Substitutions in a minibinder against uroporphyrin-III methyltransferase

The target is a bacterial uroporphyrin-III methyltransferase. Its binding site spans helices and loops, mixing positively charged side chains with hydrophobic ones.

Target sequence: MAEPSVHFSIKRIYEPRAPGDGTRVLIDRLWPRGMTKAEARIDQWLKAVAPSPALRKWFGHDPANWAEFVQRYRAELAANAEVVDQLRAMDGKVTLLYAAHDQQHNHALVLLDFLQSPRKA

Starting binder, 70 residues: MLTKDDLRKLFKEFLAKKEAEYVLGSMTFDDLYIDFQAYLVQFTEGYTDYQIENVLLDAFEVLEEWAANQ

In silico complex, binder last:
């Protein structure tokens, strides 16, 4: 059996919950505005995997900063092996939830790509 | 805009109301984050979404500073 033990996807937390979501992990540092815990139906809030407060403020959701944000956030993830390994040790379908409105320039895309990339020596 | 010093003051006021629940184990650390964010809404009327996000990131740091000293 060469099946990977975990399959990651990303989804905005404001989209409806679906049974196919599997384990629902919030990867934002801030709680989604306007959501109760009952409404969010998350299995885990993994704040430590989110971009640092300083990086998030610097990025400011400005697409002009996107390329540098990607590099800096990947560096933070590489330095945070414990939390990344926690995600990789999960089993089955795992949906990474984020609140950001810009679906083309958000940290969930970077994290997903990082998790799906082979580890480098 | 609310400063980090303003947020430290507001956190102390917030915690005075919540400390018993946290100490007795009836609320988690995540519950503190969620409740403190909700508490701050009343002080951010008129802020843009960007300003609110920055205030809440500062509030997160205030809560982490407090936790590190417990």
């Amino acid at each position: 059996m060469a099946e990977p033990s975990v399959h990651f996807s990303i989804k905005r937390i404001y989209e409806p919950r679906a049974p196919g979501d599997g384990t629902r992990v919030l990867i934002d540092r801030l709680w989604p505005r306007g959501m109760t815990k009952a409404e969010a139906r998350i299995d885990q809030w993994l704040k430590a995997v989110a971009p640092s407060p300083a990086l998030r403020k610097w990025f400011g959701h400005d697409p002009a900063n996107w390329a540098e944000f990607v590099q800096r956030y990947r560096a933070e993830l590489a330095a945070n092996a414990e939390v990344v390994d926690q995600l990789r040790a999960m089993d089955g379908k795992v949906t990474l939830l984020y609140a950001a409105h810009d679906q083309q320039h958000n940290h969930a895309l970077v994290l997903l790509d990082f998790l799906q990339s082979p580890r480098k020596a | 805009m609310l400063t980090k010093d303003d947020l430290r003051k507001l956190f102390k006021e917030f915690l005075a109301k919540k400390e018993a629940e946290y100490v007795l184990g009836s609320m988690t650390f995540d519950d503190l984050y969620i409740d403190f964010q909700a508490y701050l809404v009343q002080f951010t009327e008129g802020y843009t979404d960007y300003q609110i996000e920055n205030v809440l990131l500062d509030a997160f740091e205030v809560l982490e500073e407090w936790a590190a000293n417990q």

All structures here are computed, and every binding outcome is a prediction drawn from a modelled interface, not a measurement.

At the start, the binder's second helix lies against target Trp31, Lys37, Trp45 and Lys47. Its third helix reaches target Arg29, Leu30, Arg33 and the stretch from Pro53 to His61. Each step alters the current lead, the best design so far, and its substitutions are kept only if the variant outranks that lead.

Step 1 makes F60L, giving a predicted hit comparable to the starting design. Binder Phe60, on the third helix, rests against target Arg29 and Lys47. Leucine reaches only Arg29, which suggests that the ring's contact with the lysine is dispensable.

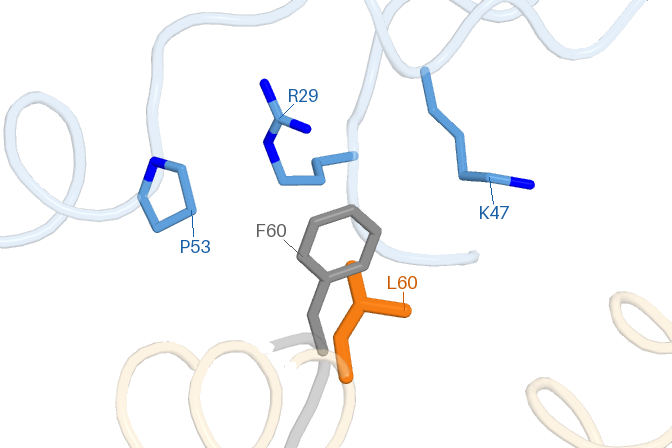
F60L, with the old side chain in gray, the new one in orange, and target Arg29, Lys47 and Pro53 in blue. Throughout, dashed lines are the polar contacts of just the one model drawn; a bond that most other predictions lack is treated as absent in the text.

In step 2, the model output for D30E is essentially unaltered binding. Binder Asp30, on the second helix, touches target Trp45 and forms a salt bridge with Lys47. The longer glutamate keeps the tryptophan contact but loses the bridge, and binder Leu57 slips off target Pro53, at little apparent cost.

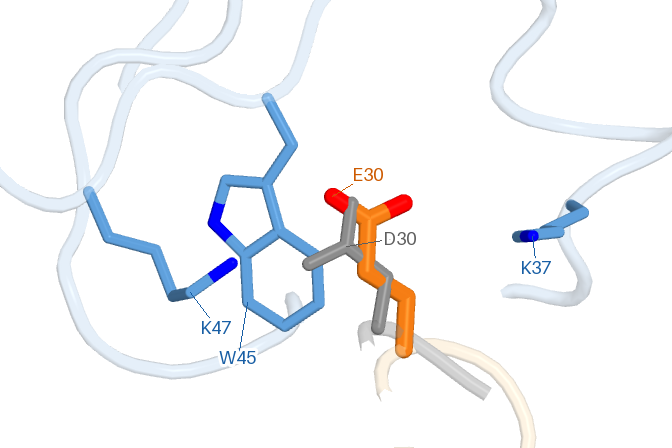
D30E beside target Lys37, Trp45 and Lys47.

Following D30V and E53Y in step 3, predicted binding is greatly reduced. Binder Val30 trades its salt bridge for contact with target Trp31 and Lys37. On the third helix, binder Glu53 pairs with target Arg56 and hydrogen-bonds to His61, whereas the uncharged tyrosine meets only target Leu30. Binder Ile34, Gln37 and Asp49 lose contacts too, so the disturbance is broad, and neither substitution can be blamed alone.

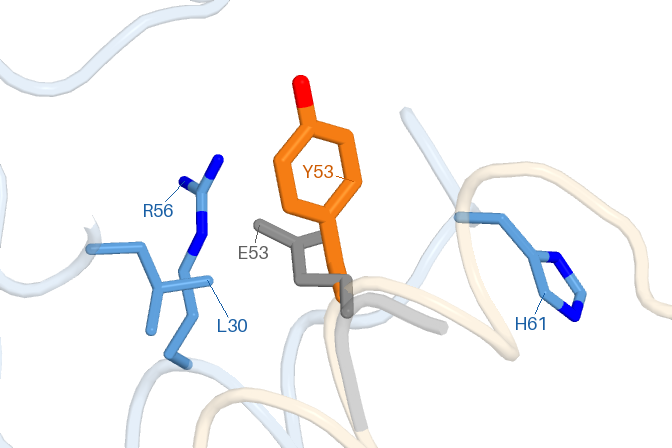
E53Y with target Leu30, Arg56 and His61.

The step 4 variant, with Y33F and L57P, is expected to bind far less tightly than the current lead. In the lead, binder Tyr33 touches target Trp45, and binder Leu57 nestles among target Leu30, Pro53, Arg56 and Lys57. The variant cannot be placed reliably on the target. Proline lacks the backbone hydrogen that a helix needs and plausibly disrupts the third helix, though Y33F may contribute.

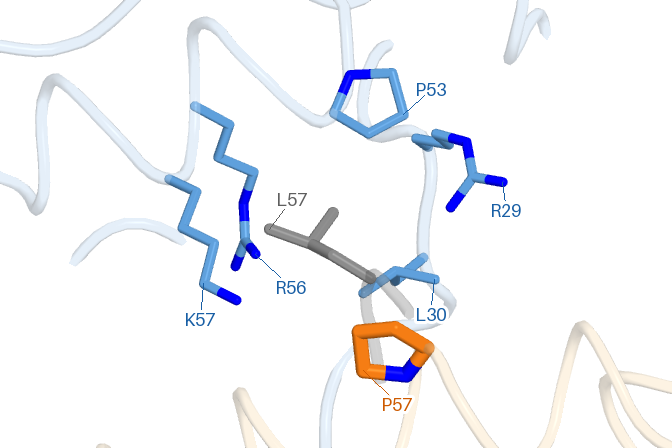
L57P with target Arg29, Leu30, Pro53, Arg56 and Lys57.

Step 5 pairs L40V with F60L, and the prediction places the variant above the current lead, so both are carried forward. Binder Leu60 again keeps target Arg29 and lets go of Lys47. Since F60L alone is neutral, the gain appears to need L40V. Yet binder position 40, on the second helix, has no lasting target contact with either side chain, so the contacts leave the gain unexplained.

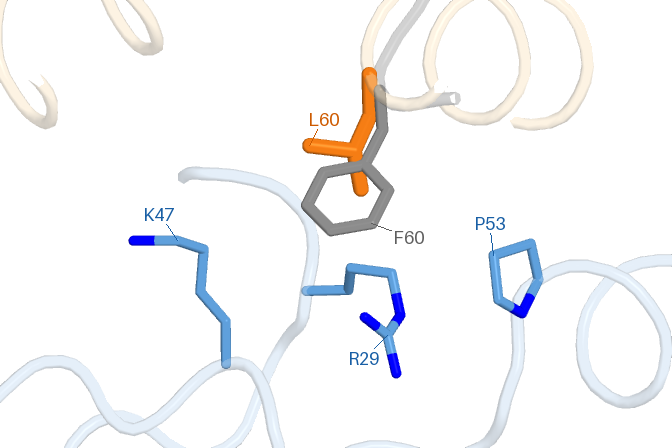
F60L near target Arg29, Lys47 and Pro53.

Step 6 assesses F11L, and the variant is computed to bind about as strongly as the current lead. Binder position 11 lies on the first helix, where neither the ring nor the smaller leucine steadily engages the target.

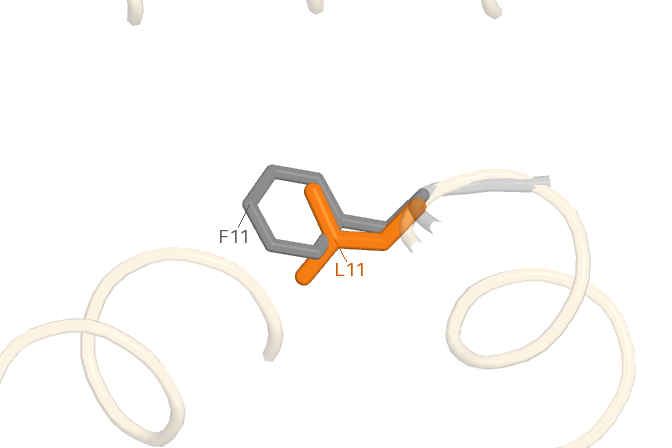
F11L, with no target residue near enough to be drawn.

With I34D and L57E, the step 7 binder is a far weaker predicted hit than the current lead. Binder Ile34 ordinarily fits against target Trp31, Lys37 and Trp45, and binder Leu57 against target Leu30, Arg56 and Lys57. With both made acidic, no dependable bound arrangement emerges. Burying carboxylates beside hydrophobic groups probably costs more than the nearby positive charges repay, though the two effects cannot be separated.

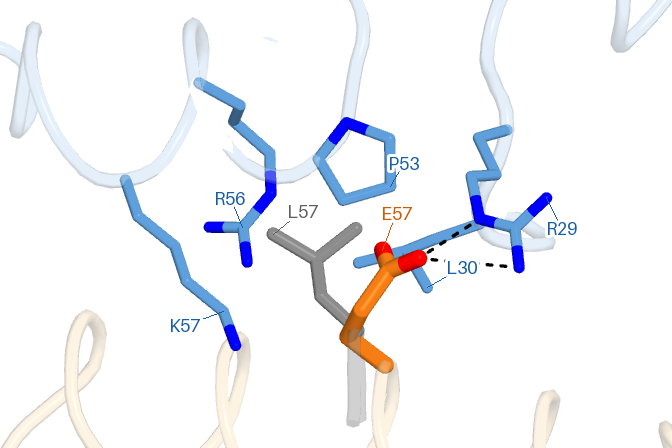
L57E with target Arg29, Leu30, Pro53, Arg56 and Lys57.

For Y33V in step 8, the model gives improved binding, and the variant becomes the current lead. Before the change, binder Tyr33 on the second helix leans on both target Trp45 and Lys47. Valine touches only Trp45. One reading is that a bulky ring fits this spot less comfortably, despite touching more of the target.

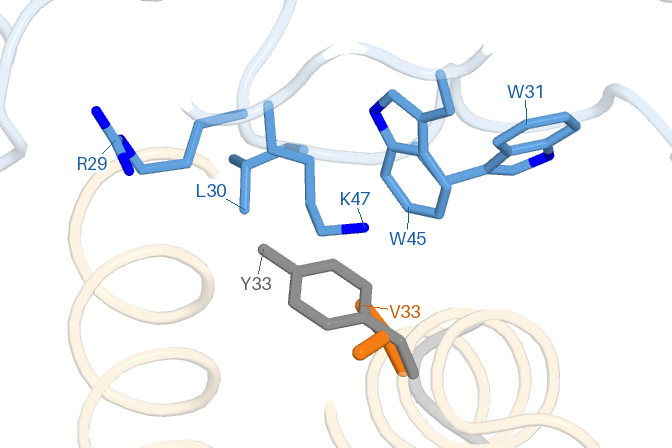
Y33V among target Arg29, Leu30, Trp31, Trp45 and Lys47.

After D30M and N54Y in step 9, modelled binding is about the same. Binder Met30 gives up the bridge to target Lys47 but spreads across Trp31, Lys37 and Trp45. Binder Tyr54 touches target Lys57, as the asparagine does, and binder Leu57 gains target Arg29. Added packing may offset the lost charge pair. Since Met30 has the same partners as Val30, suspicion for step 3 shifts toward E53Y.

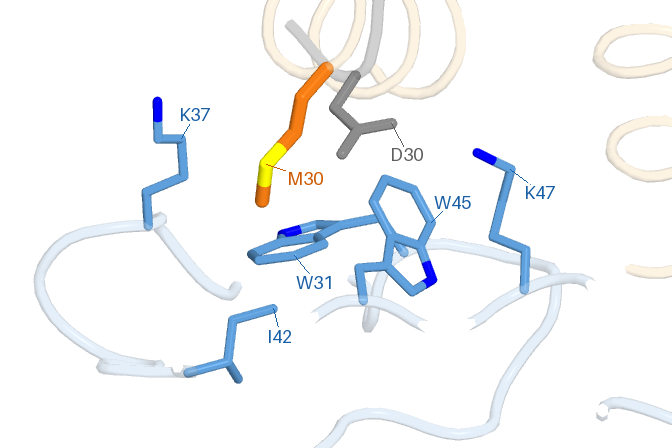
D30M with target Trp31, Lys37, Ile42, Trp45 and Lys47.

Step 10 combines I34D and Q37F, and the variant is predicted to bind much less tightly than the current lead. Binder Asp34 leaves both target tryptophans and only grazes Lys37. Binder Gln37 lies against target Leu30 and Trp31 and hydrogen-bonds to the Trp31 backbone; phenylalanine cannot make that bond and retains only Leu30. Binder Asp30, Asp31 and Val33 also shed contacts, suggesting that the second helix loosens, although binder Leu56 gains target Arg33.

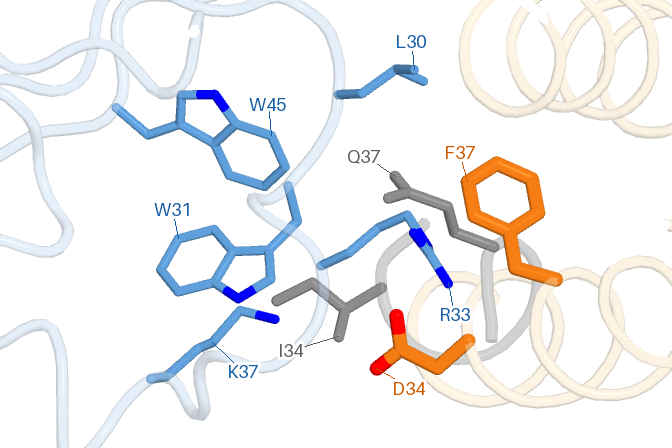
I34D and Q37F with target Leu30, Trp31, Arg33, Lys37 and Trp45.

In step 11, the prediction puts L60Y roughly level with the current lead. Tyrosine keeps leucine's contact with target Arg29 and restores the one with Lys47. As in step 1, an aromatic ring at binder position 60 seems optional.

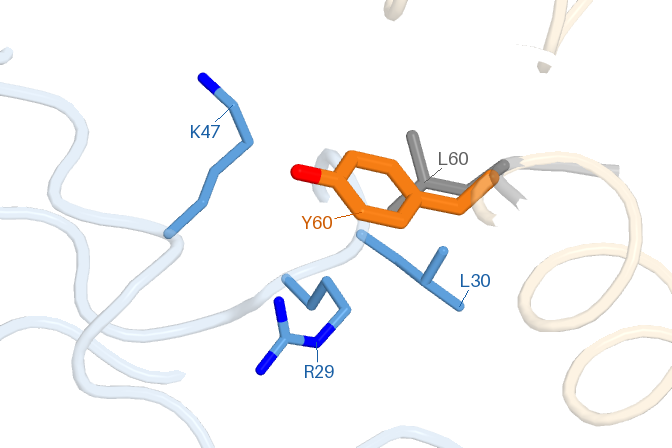
L60Y beside target Arg29, Leu30 and Lys47.

Step 12 examines V41A with Y50F, and the variant is expected to bind about as strongly as the current lead. Binder Val41 merely brushes target Arg33, and alanine has no steady partner. On the third helix, removing the hydroxyl of binder Tyr50 keeps target Gly60 but loses His61. Both lost contacts look peripheral.

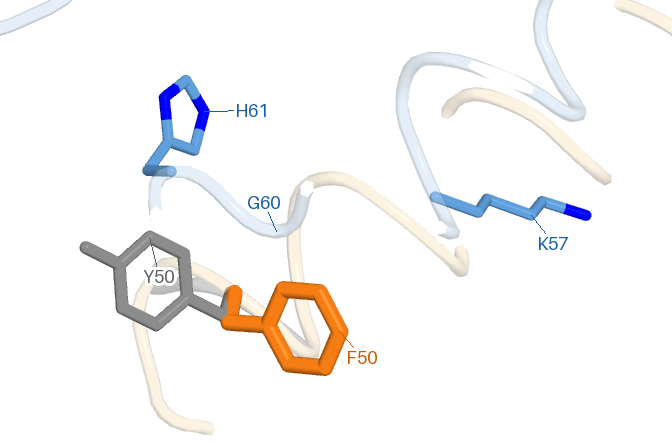
Y50F near target Lys57, Gly60 and His61.

With V33Q and Y50Q, the step 13 binder is a stronger predicted hit and becomes the current lead. Binder Gln33 preserves valine's contact with target Trp45 and adds hydrogen bonds to target Lys47 and the Arg29 backbone. Binder Gln50 keeps target Gly60 while losing His61. A slender side chain whose amide both donates and accepts hydrogen bonds plausibly suits position 33, but the credit belongs to the pair.

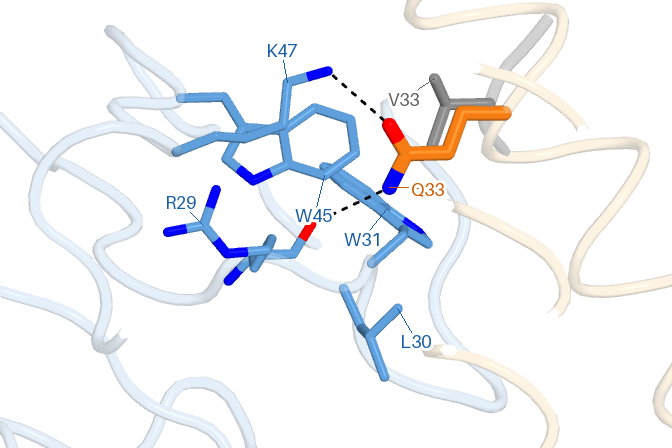
V33Q among target Arg29, Leu30, Trp31, Trp45 and Lys47.

The model output for D30Q in step 14 is little change in binding. Neutral glutamine stays against target Trp45 without the aspartate's bridge to Lys47, again suggesting that this charge pair is expendable.

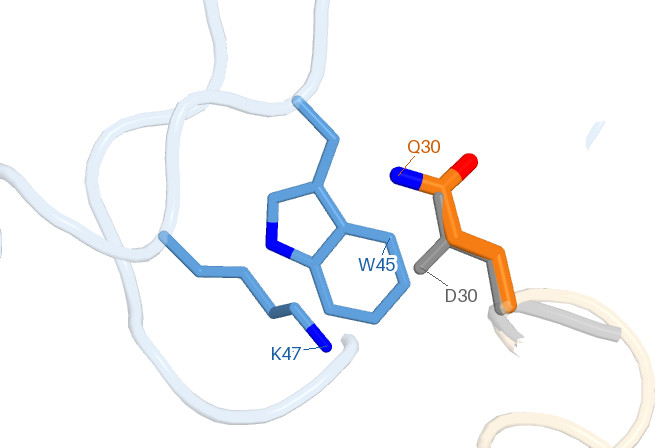
D30Q beside target Trp45 and Lys47.

Following N54M in step 15, computed binding is largely unaltered. Both side chains only skim target Lys57 from the third helix, so the more hydrophobic methionine probably finds little to cover. Binder Glu53 gains packing against target His61 without evident benefit.

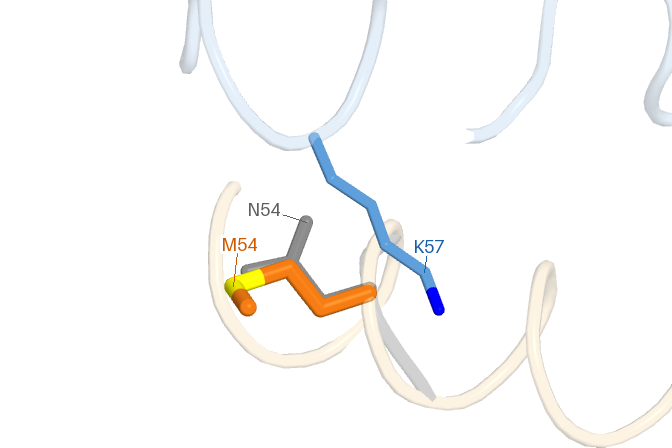
N54M near target Lys57.

The step 16 variant, with Q37R and Q50N, is expected to bind far less tightly than the current lead. Binder Arg37 still touches target Trp31 but loses the backbone hydrogen bond and the Leu30 contact, and it brings a positive charge up against target Arg33. Binder Asn50 adds a hydrogen bond to the backbone of target Gly60, and binder Glu53 settles against target His61. Q37R therefore seems the likelier cause, though it is not tested alone.

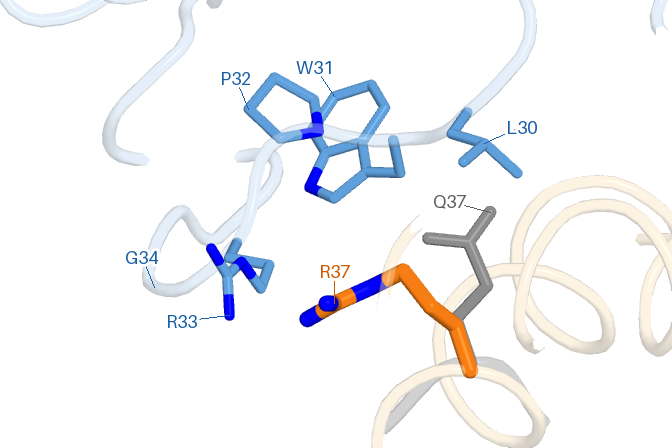
Q37R with target Leu30, Trp31, Pro32, Arg33 and Gly34.

The best design overall is that of step 13. It differs from the start by Y33Q, L40V, Y50Q and F60L, has a confidently modelled interface, and is predicted to bind far better.

Its sequence: MLTKDDLRKLFKEFLAKKEAEYVLGSMTFDDLQIDFQAYVVQFTEGYTDQQIENVLLDALEVLEEWAANQ

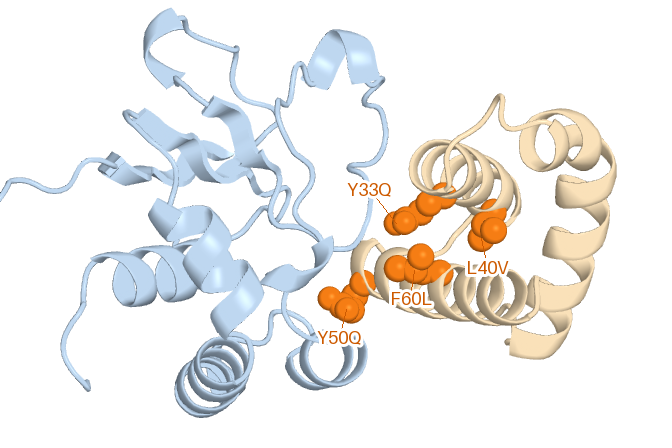
The whole complex, with the target in pale blue, the binder in pale orange and the side chains that differ from the start as orange spheres.

The predictions favor a binder with two hydrophobic anchors: Ile34 against target Trp31 and Trp45, and Leu57 against target Leu30, Arg56 and Lys57. Around these they favor well-placed polar groups, with binder Gln37 bonding to the backbone of target Trp31, binder Gln33 to target Arg29 and Lys47, and binder Glu53 to target Arg56 and His61. These preferences are inferred largely from paired substitutions. Binder Val40 is also favored alongside Leu60, for reasons the contacts do not show.

Binder positions 30, 54 and 60 accept varied side chains, and extra contact there brings no clear predicted gain. The changes to avoid are those found in the variants predicted to bind worst: acids at the hydrophobic anchors, proline within the third helix, tyrosine in place of Glu53, and phenylalanine or arginine in place of Gln37.